A proline, set in a helix and flanked by leucines, marked the site on the transcription factor Pcc1 from Candidatus Parvarchaeota against which a 122-residue nanobody was modelled. Nothing was assayed: the structures and all effects on binding were a model's predictions.

Target: MSKPFKFEAILRIDKGREFAENALPSLLGGFTKSDRFKLSARTKGGIMQIDIKAADASMLHSVMNTLISTIKTLEMIDKYE

Starting nanobody: QVQLVESGGGSAQPGGSLRLSCAVSGSGFEIYSLGWFRQAPGKQRELVARIIPKSGSINYADSVKGRFTISRDNGWNTVYLQSNSLKPEDSAVYYCNVIVLQLSDGRYYAYWGQGTQVTVSS

A model of the two together, with the target as the first chain:
């Protein structure tokens, strides 16, 4: 019934409110619906926390890679401002 | 729970226009972000446009700036993408995306429409 997700991770991003506001749609929006993982996010001030639940380590790795790649892309855009 | 109903896709000539619509329904949440992503064959899904209703903030992908306009209906949770000056490069499946703040747990979640095909003839 409960707990199809054996792996969990938390990704915290402390880059300010403007970054969090702009990044949230891209970070959560980079994934189609799946029974193999679940994403949610919280914000406190300028800190964004993404909660990742995954069915196995391979899925966790894939989700984290996608999230990190998106963050890197967003940081490159912000860096050249 | 959140439900999304997309409409407005189809075929267009280069230089033509299409208007996509996405109606969001359900209860127990506040809408944080409404927008559109697209995915062409062999390419990654990319953000096209999004609006954050509370602040009025709007973002567009560089590839659509000046040609596409995102808007929403007051009093109705419907987001529109007016897509003008269409190019063959705009051909893709367009996905409505909503990010909600779920009131029961205070967390943000993403929800997706089923996708609607936009085809611009070359």
């Amino acid at each position: 019934m409960s707990k199809p997700f054996k792996f969990e991770a938390i990704l915290r991003i402390d880059k300010g409110r403007e970054f969090a506001e702009n990044a949230l749609p891209s970070l959560l929006g980079g994934f189609t619906k799946s029974d193999r993982f679940k994403l949610s996010a919280r914000t406190k001030g300028g800190i964004m926390q993404i909660d990742i639940k995954a069915a196995d380590a391979s899925m966790l790795h894939s989700v984290m890679n996608t999230l990190i790649s998106t963050i890197k892309t967003l940081e490159m855009i912000d860096k050249y401002e | 729970q959140v439900q999304l109903v997309e409409s407005g896709g189809g075929s267009a000539q280069p230089g033509g226009s299409l208007r996509l619509s996405c109606a969001v329904s359900g209860s127990g949440f506040e809408i944080y972000s409404l927008g559109w992503f697209r995915q062409a064959p062999g390419k990654q899904r990319e953000l096209v446009a999004r609006i954050i209703p509370k602040s009025g903030s709007i973002n567009y992908a560089d590839s659509v700036k000046g040609r596409f306009t995102i808007s929403r209906d007051n009093g109705w949770n419907t987001v529109y993408l007016q897509s003008n000056s269409l190019k063959p490069e705009d051909s893709a499946v367009y996905y409505c995306n909503v990010i909600v703040l779920q009131l029961s747990d205070g967390r943000y979640y993403a929800y997706w429409g089923q996708g609607t095909q936009v085809t611009v003839s070359s």

Residues are numbered sequentially along each chain, not by an antibody scheme. That proline, Pro25, and the neighbouring Leu24 and Leu28 lay against the nanobody's Ile99, in CDR3. The same loop ran along the target strand at Ser40 to Arg42, while CDR1 and CDR2 met the helix and the framework's Phe37 and Trp112 covered target Gly29. Each candidate was made by substitution in the incumbent, the best nanobody so far.

The first candidate was Arg107Asp/Tyr108Ile, in CDR3. Arg107 had hydrogen-bonded to target Ser40 and formed a salt bridge with Asp51, despite lying against Arg42; Tyr108 had touched Leu24 and paired backbones with Ala41. Built from the starting design, this variant was the weaker predicted binder. It could not be placed reliably. An aspartate facing target Asp51 may have been repelled, although neither substitution was tested alone.

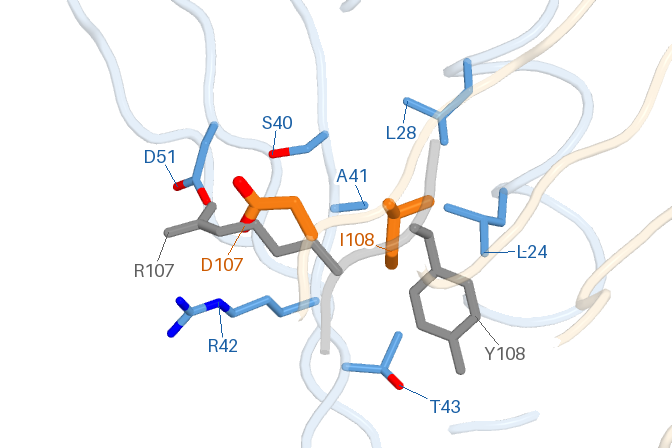
Arg107Asp/Tyr108Ile laid onto the earlier pose, with old side chains gray, new ones orange and target residues, including Ser40, Arg42 and Asp51, blue. Throughout, dashed lines are the polar contacts of just the one model drawn; the text counts only contacts that most of the models share.

Tyr32Lys/Ile99Arg/Tyr108Phe changed three residues that had all leaned on target Leu24, Tyr32 doing so from CDR1. By the model's reckoning, it bound more weakly than the incumbent. No dependable pose emerged, plausibly because long cationic side chains suited the leucine patch poorly.

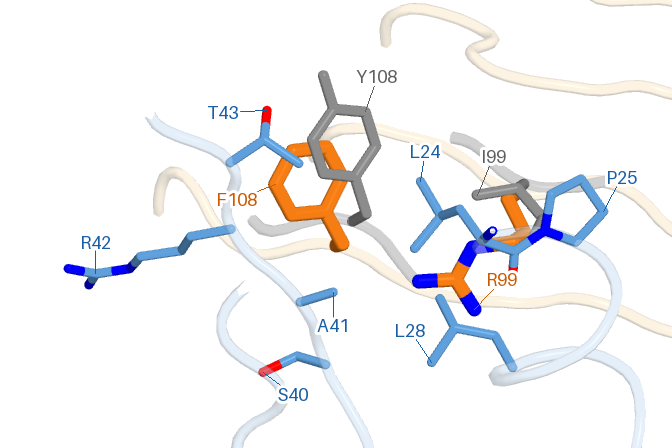
Ile99Arg and Tyr108Phe laid onto the earlier pose, beside target Leu24, Pro25, Leu28 and Ala41.

Tyr32Asp replaced only the CDR1 ring resting on target Leu24. Carrying it, the nanobody formed a weaker computed interaction than the incumbent did. Its position was uncertain, but burying a carboxylate against leucine would probably cost hydration with little in return.

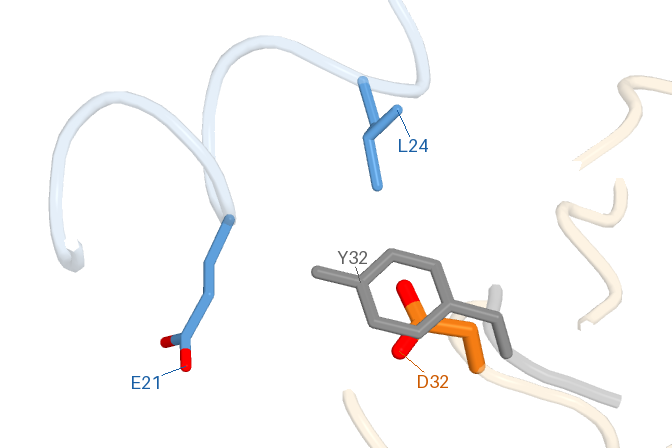
Tyr32Asp beside target Glu21 and Leu24.

Arg50Asn shortened a CDR2 residue that had hydrogen-bonded to target Asn22 and lain against Pro25. Its predicted effect was to strengthen binding, and it became the incumbent. Asn50 only grazed Pro25, but Tyr32 now reached that proline, Phe37 met target Gly30, and Trp112 hydrogen-bonded to the Gly29 backbone. Removing the bulky arginine apparently let the surrounding surface settle closer.

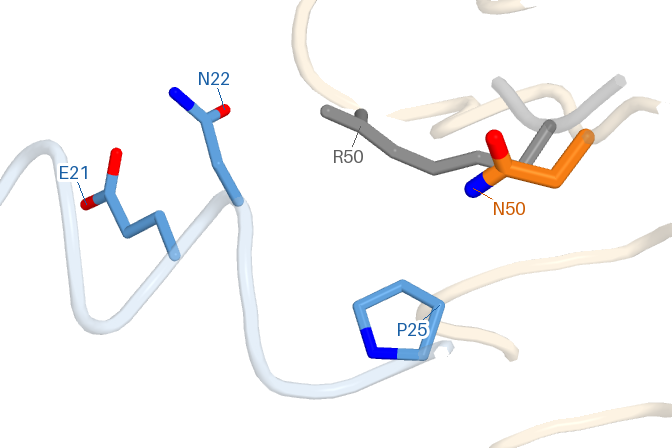
Arg50Asn beside target Glu21, Asn22 and Pro25.

Asn50Arg/Asp105Thr restored the arginine where asparagine had brushed target Pro25, and changed a CDR3 residue with no lasting contact. Judged against the incumbent, it conferred greatly diminished binding in the model. There was no trustworthy pose to inspect. The loss fitted a preference for the smaller residue at binder position 50, though Asp105Thr may have contributed.

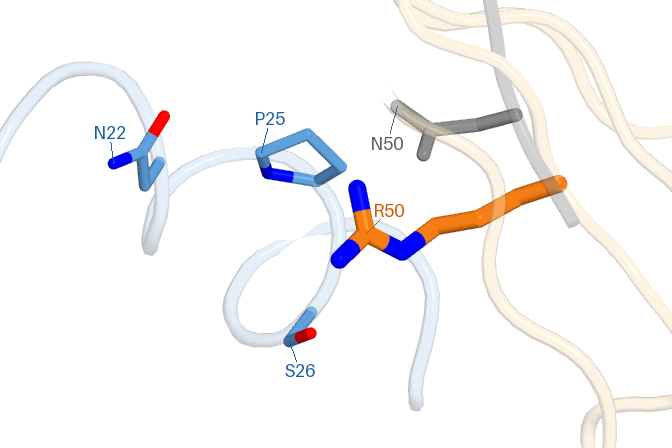
Asn50Arg beside target Asn22, Pro25 and Ser26.

Ile58Thr/Asn59Phe/Ile99Val altered two CDR2 residues without steady partners and trimmed the isoleucine over target Leu24, Pro25 and Leu28. Built from the incumbent, it was the stronger predicted binder, and all three substitutions were kept. Thr58 made backbone hydrogen bonding with target Glu81 and Phe59 lay against Tyr80, while Val99 only skimmed its patch. Elsewhere, Tyr32 gained packing against target Glu21, but the framework's Arg45 let go of target Thr32, and Trp112 stopped packing against Phe31. Engaging the target's C-terminal tail may have outweighed those losses, although no substitution could be credited individually.

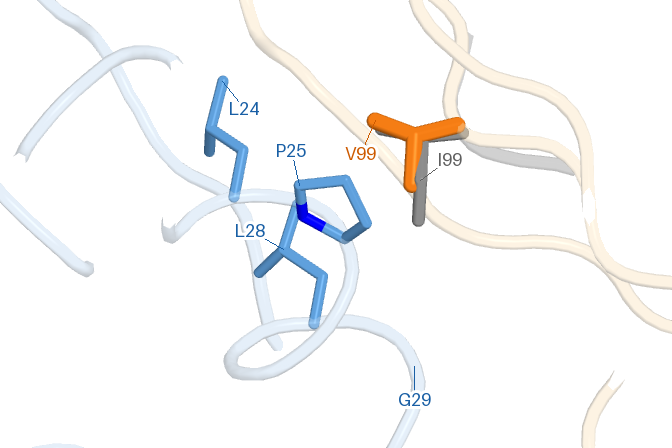
Ile99Val beside target Leu24, Pro25 and Leu28.

Tyr32Asp/Val99Ile replaced the tyrosine that touched target Leu24 and hydrogen-bonded to the Glu21 backbone, and lengthened the valine skimming the leucine patch. The model reckoned it a far weaker binder than the incumbent. It found no convincing placement; the aspartate, already unfavorable alone, was the likelier cause.

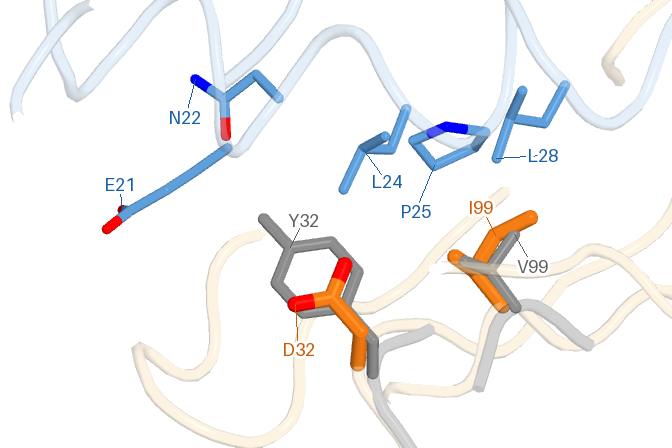
Tyr32Asp/Val99Ile beside target Glu21, Leu24, Pro25 and Leu28.

Tyr108Asp exchanged the ring lying on target Leu24 and Ala41 for an acid. With it, the modelled interaction was much weaker than the incumbent's. The pose was unresolved. Aspartate could in principle keep the backbone pairing, so lost packing and a buried charge seemed the better explanation.

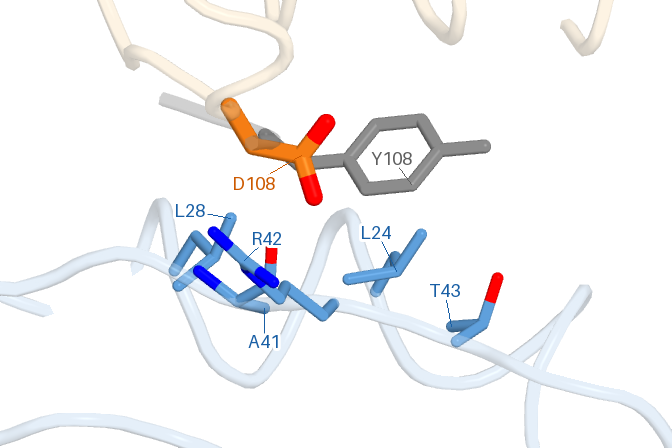
Tyr108Asp laid onto the earlier pose, beside target Leu24, Ala41 and Thr43.

Ser33Asn enlarged a CDR1 serine sitting against target Pro25. What it did to predicted binding was weaken it sharply. Asn33 still touched the proline, while Val99 and Trp112 gained packing on target Leu28 and Phe31 respectively, so the contacts did not explain the loss.

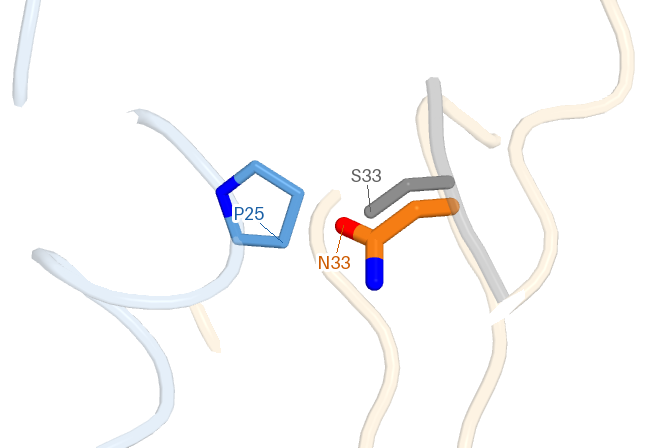
Ser33Asn beside target Pro25.

Ala110Val added bulk where CDR3 met target Leu28. Compared with the incumbent, it gave greatly reduced computed binding. The nanobody could no longer be positioned with confidence, perhaps because a space that fitted a methyl group could not take a branched side chain.

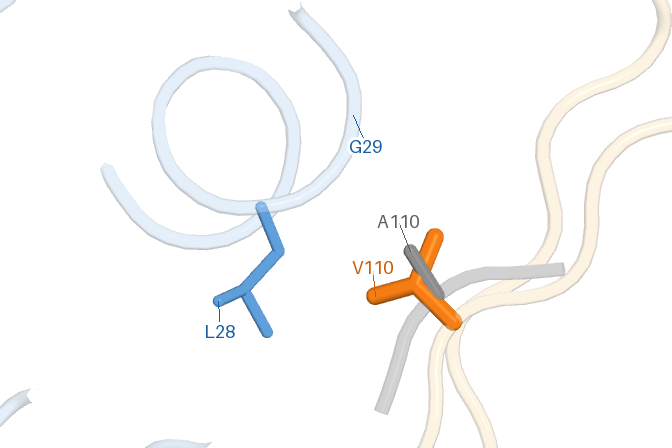
Ala110Val laid onto the earlier pose, beside target Leu28 and Gly29.

Tyr32His/Phe59Asn/Arg107Ile changed the tyrosine on target Glu21 and Leu24, the phenylalanine on Tyr80, and the arginine bonded to Ser40 and Asp51. The resulting variant was by far the weaker predicted binder. His32 kept the tyrosine's contacts and added target Pro25, whereas Asn59 had no steady partner and Ile107 touched only Arg42. Smaller shifts occurred elsewhere, but the forfeited tail packing and polar bonds to the strand were the likeliest costs.

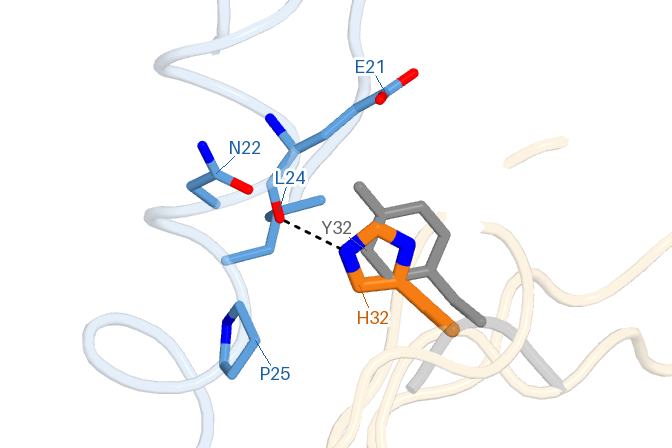
Tyr32His beside target Glu21, Leu24 and Pro25.

Pro53Val replaced a CDR2 proline that made no sustained contact with the target. By the model's estimate it bound more strongly than the incumbent, and it was carried forward. Val53 made no sustained contact either, leaving the gain unexplained; releasing proline's backbone constraint may have helped the loop sit better.

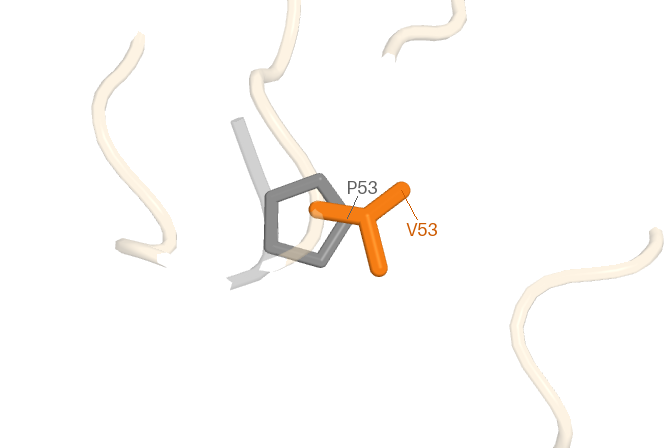
Pro53Val, with no target residue near enough to be drawn.

Ser33Val changed the serine that by then only grazed target Pro25. Carrying it, the nanobody formed a far weaker predicted interaction than the incumbent. Val33 pressed on the proline, but Tyr32, Asn50 and Val99 lost their packing on target Glu21, Pro25 and Leu24 respectively. Together with the asparagine result, this suggested that extra bulk here, polar or not, was poorly accommodated.

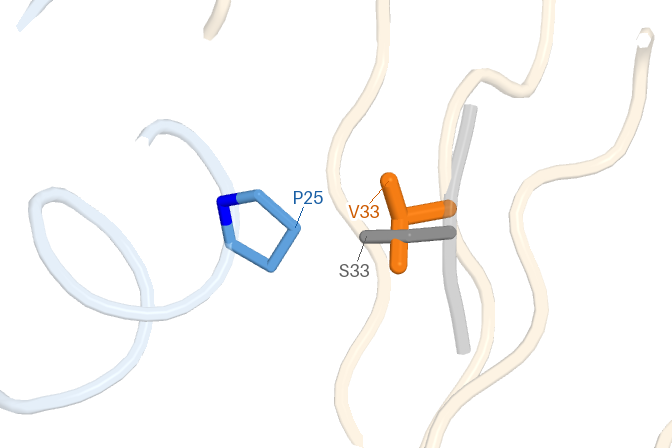
Ser33Val beside target Pro25.

Ser33Pro/Gly106Ser/Tyr108Asp altered that serine, a CDR3 glycine brushing target Arg42, and the tyrosine on Leu24 and Ala41. The computed effect was to weaken binding greatly. No reliable pose was obtained. Tyr108Asp had done similar harm alone, so little could be inferred about its companions.

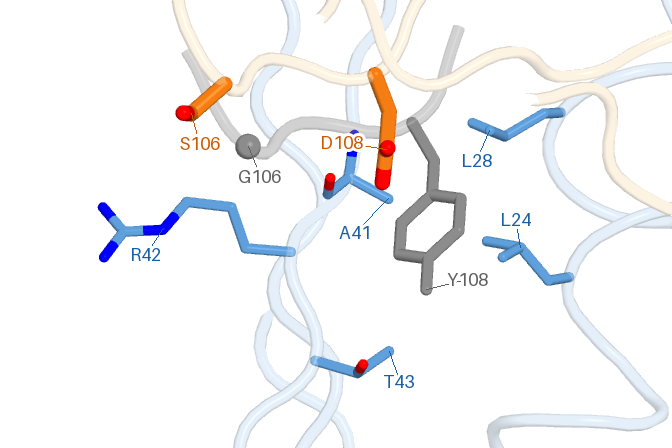
Gly106Ser and Tyr108Asp laid onto the earlier pose, beside target Leu24, Ala41 and Arg42.

Tyr32His/Val99Ile replaced the tyrosine on target Glu21, Leu24 and Pro25, and the valine then resting on Leu24. Judged against the incumbent, it conferred improved predicted binding and took its place. His32 retained the Glu21 backbone hydrogen bond and the packing on Glu21 and Leu24, while Ile99 spanned Leu24, Pro25 and Leu28. Thr58 regained backbone pairing with target Glu81, and Tyr108 reached Thr43. A smaller ring and a longer aliphatic chain may have shared the helix surface better. Each had appeared in a losing candidate, which suggested that its companions there were responsible.

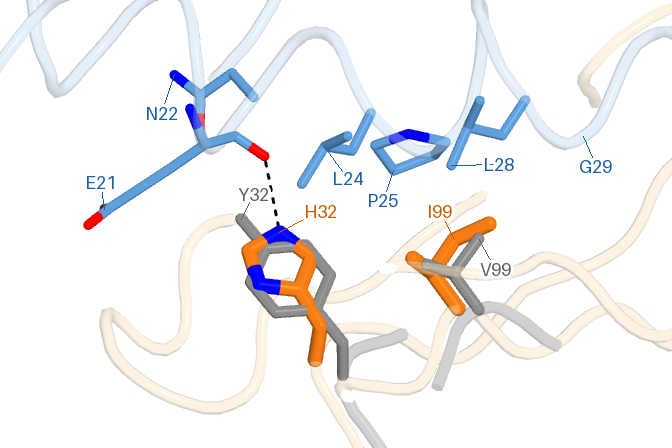
Tyr32His/Val99Ile beside target Glu21, Leu24, Pro25 and Leu28.

Asn50Arg/Arg107Lys/Tyr109Asn changed the asparagine that now touched target Pro25 and hydrogen-bonded to Tyr80, the arginine bridging to Asp51, and a tyrosine lying on Ser40. Built from the incumbent, it was much the weaker binder in the model. Arg50 kept only the proline contact, and Ile52, Thr58 and Phe59 lost contacts with the target's tail. Lys107 stayed near the like charge of target Arg42 without bonding to Ser40 or Asp51, and Asn109 made only glancing contacts. Damage at both tail and strand probably contributed.

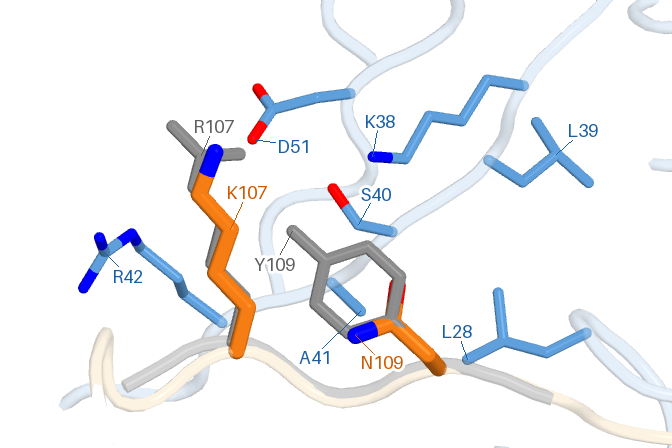
Arg107Lys and Tyr109Asn beside target Leu28, Ser40, Arg42 and Asp51.

The best design overall was therefore Tyr32His/Arg50Asn/Pro53Val/Ile58Thr/Asn59Phe, with position 99 back at isoleucine. Its interface was modelled with confidence, and its predicted binding was far better than that of the start.

Final nanobody: QVQLVESGGGSAQPGGSLRLSCAVSGSGFEIHSLGWFRQAPGKQRELVANIIVKSGSTFYADSVKGRFTISRDNGWNTVYLQSNSLKPEDSAVYYCNVIVLQLSDGRYYAYWGQGTQVTVSS

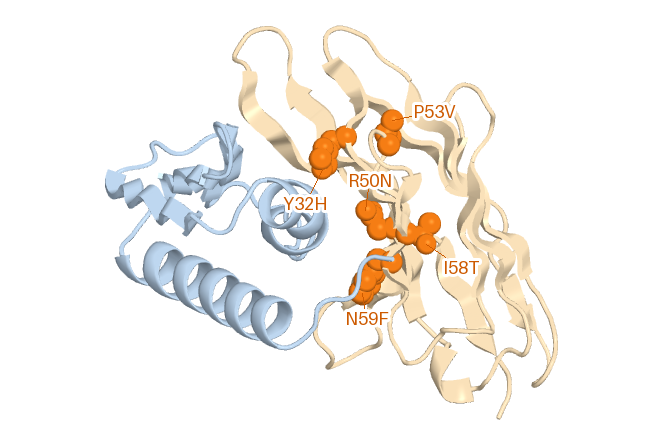
The final complex, with the target pale blue, the nanobody pale orange and side chains differing from the start as orange spheres.

Over the target helix at Leu24, Pro25 and Leu28, the predictions favored a close, uncharged cover: an aliphatic residue at binder position 99, a ring capable of hydrogen bonding at 32, tyrosine at 108, and the small Ser33 and Ala110. Along the strand, they favored keeping backbone pairing with target Ala41 and an arginine at binder position 107 to reach Ser40 and Asp51, although that arginine was never changed alone. At the target's tail, from Lys79 to Glu81, the favored CDR2 offered a compact Asn50, the backbone of Thr58 and an aromatic Phe59, with Val53 apparently helping indirectly. In the binder, the predictions argued against charge facing the leucines, extra bulk at 33 or 110, and arginine at 50.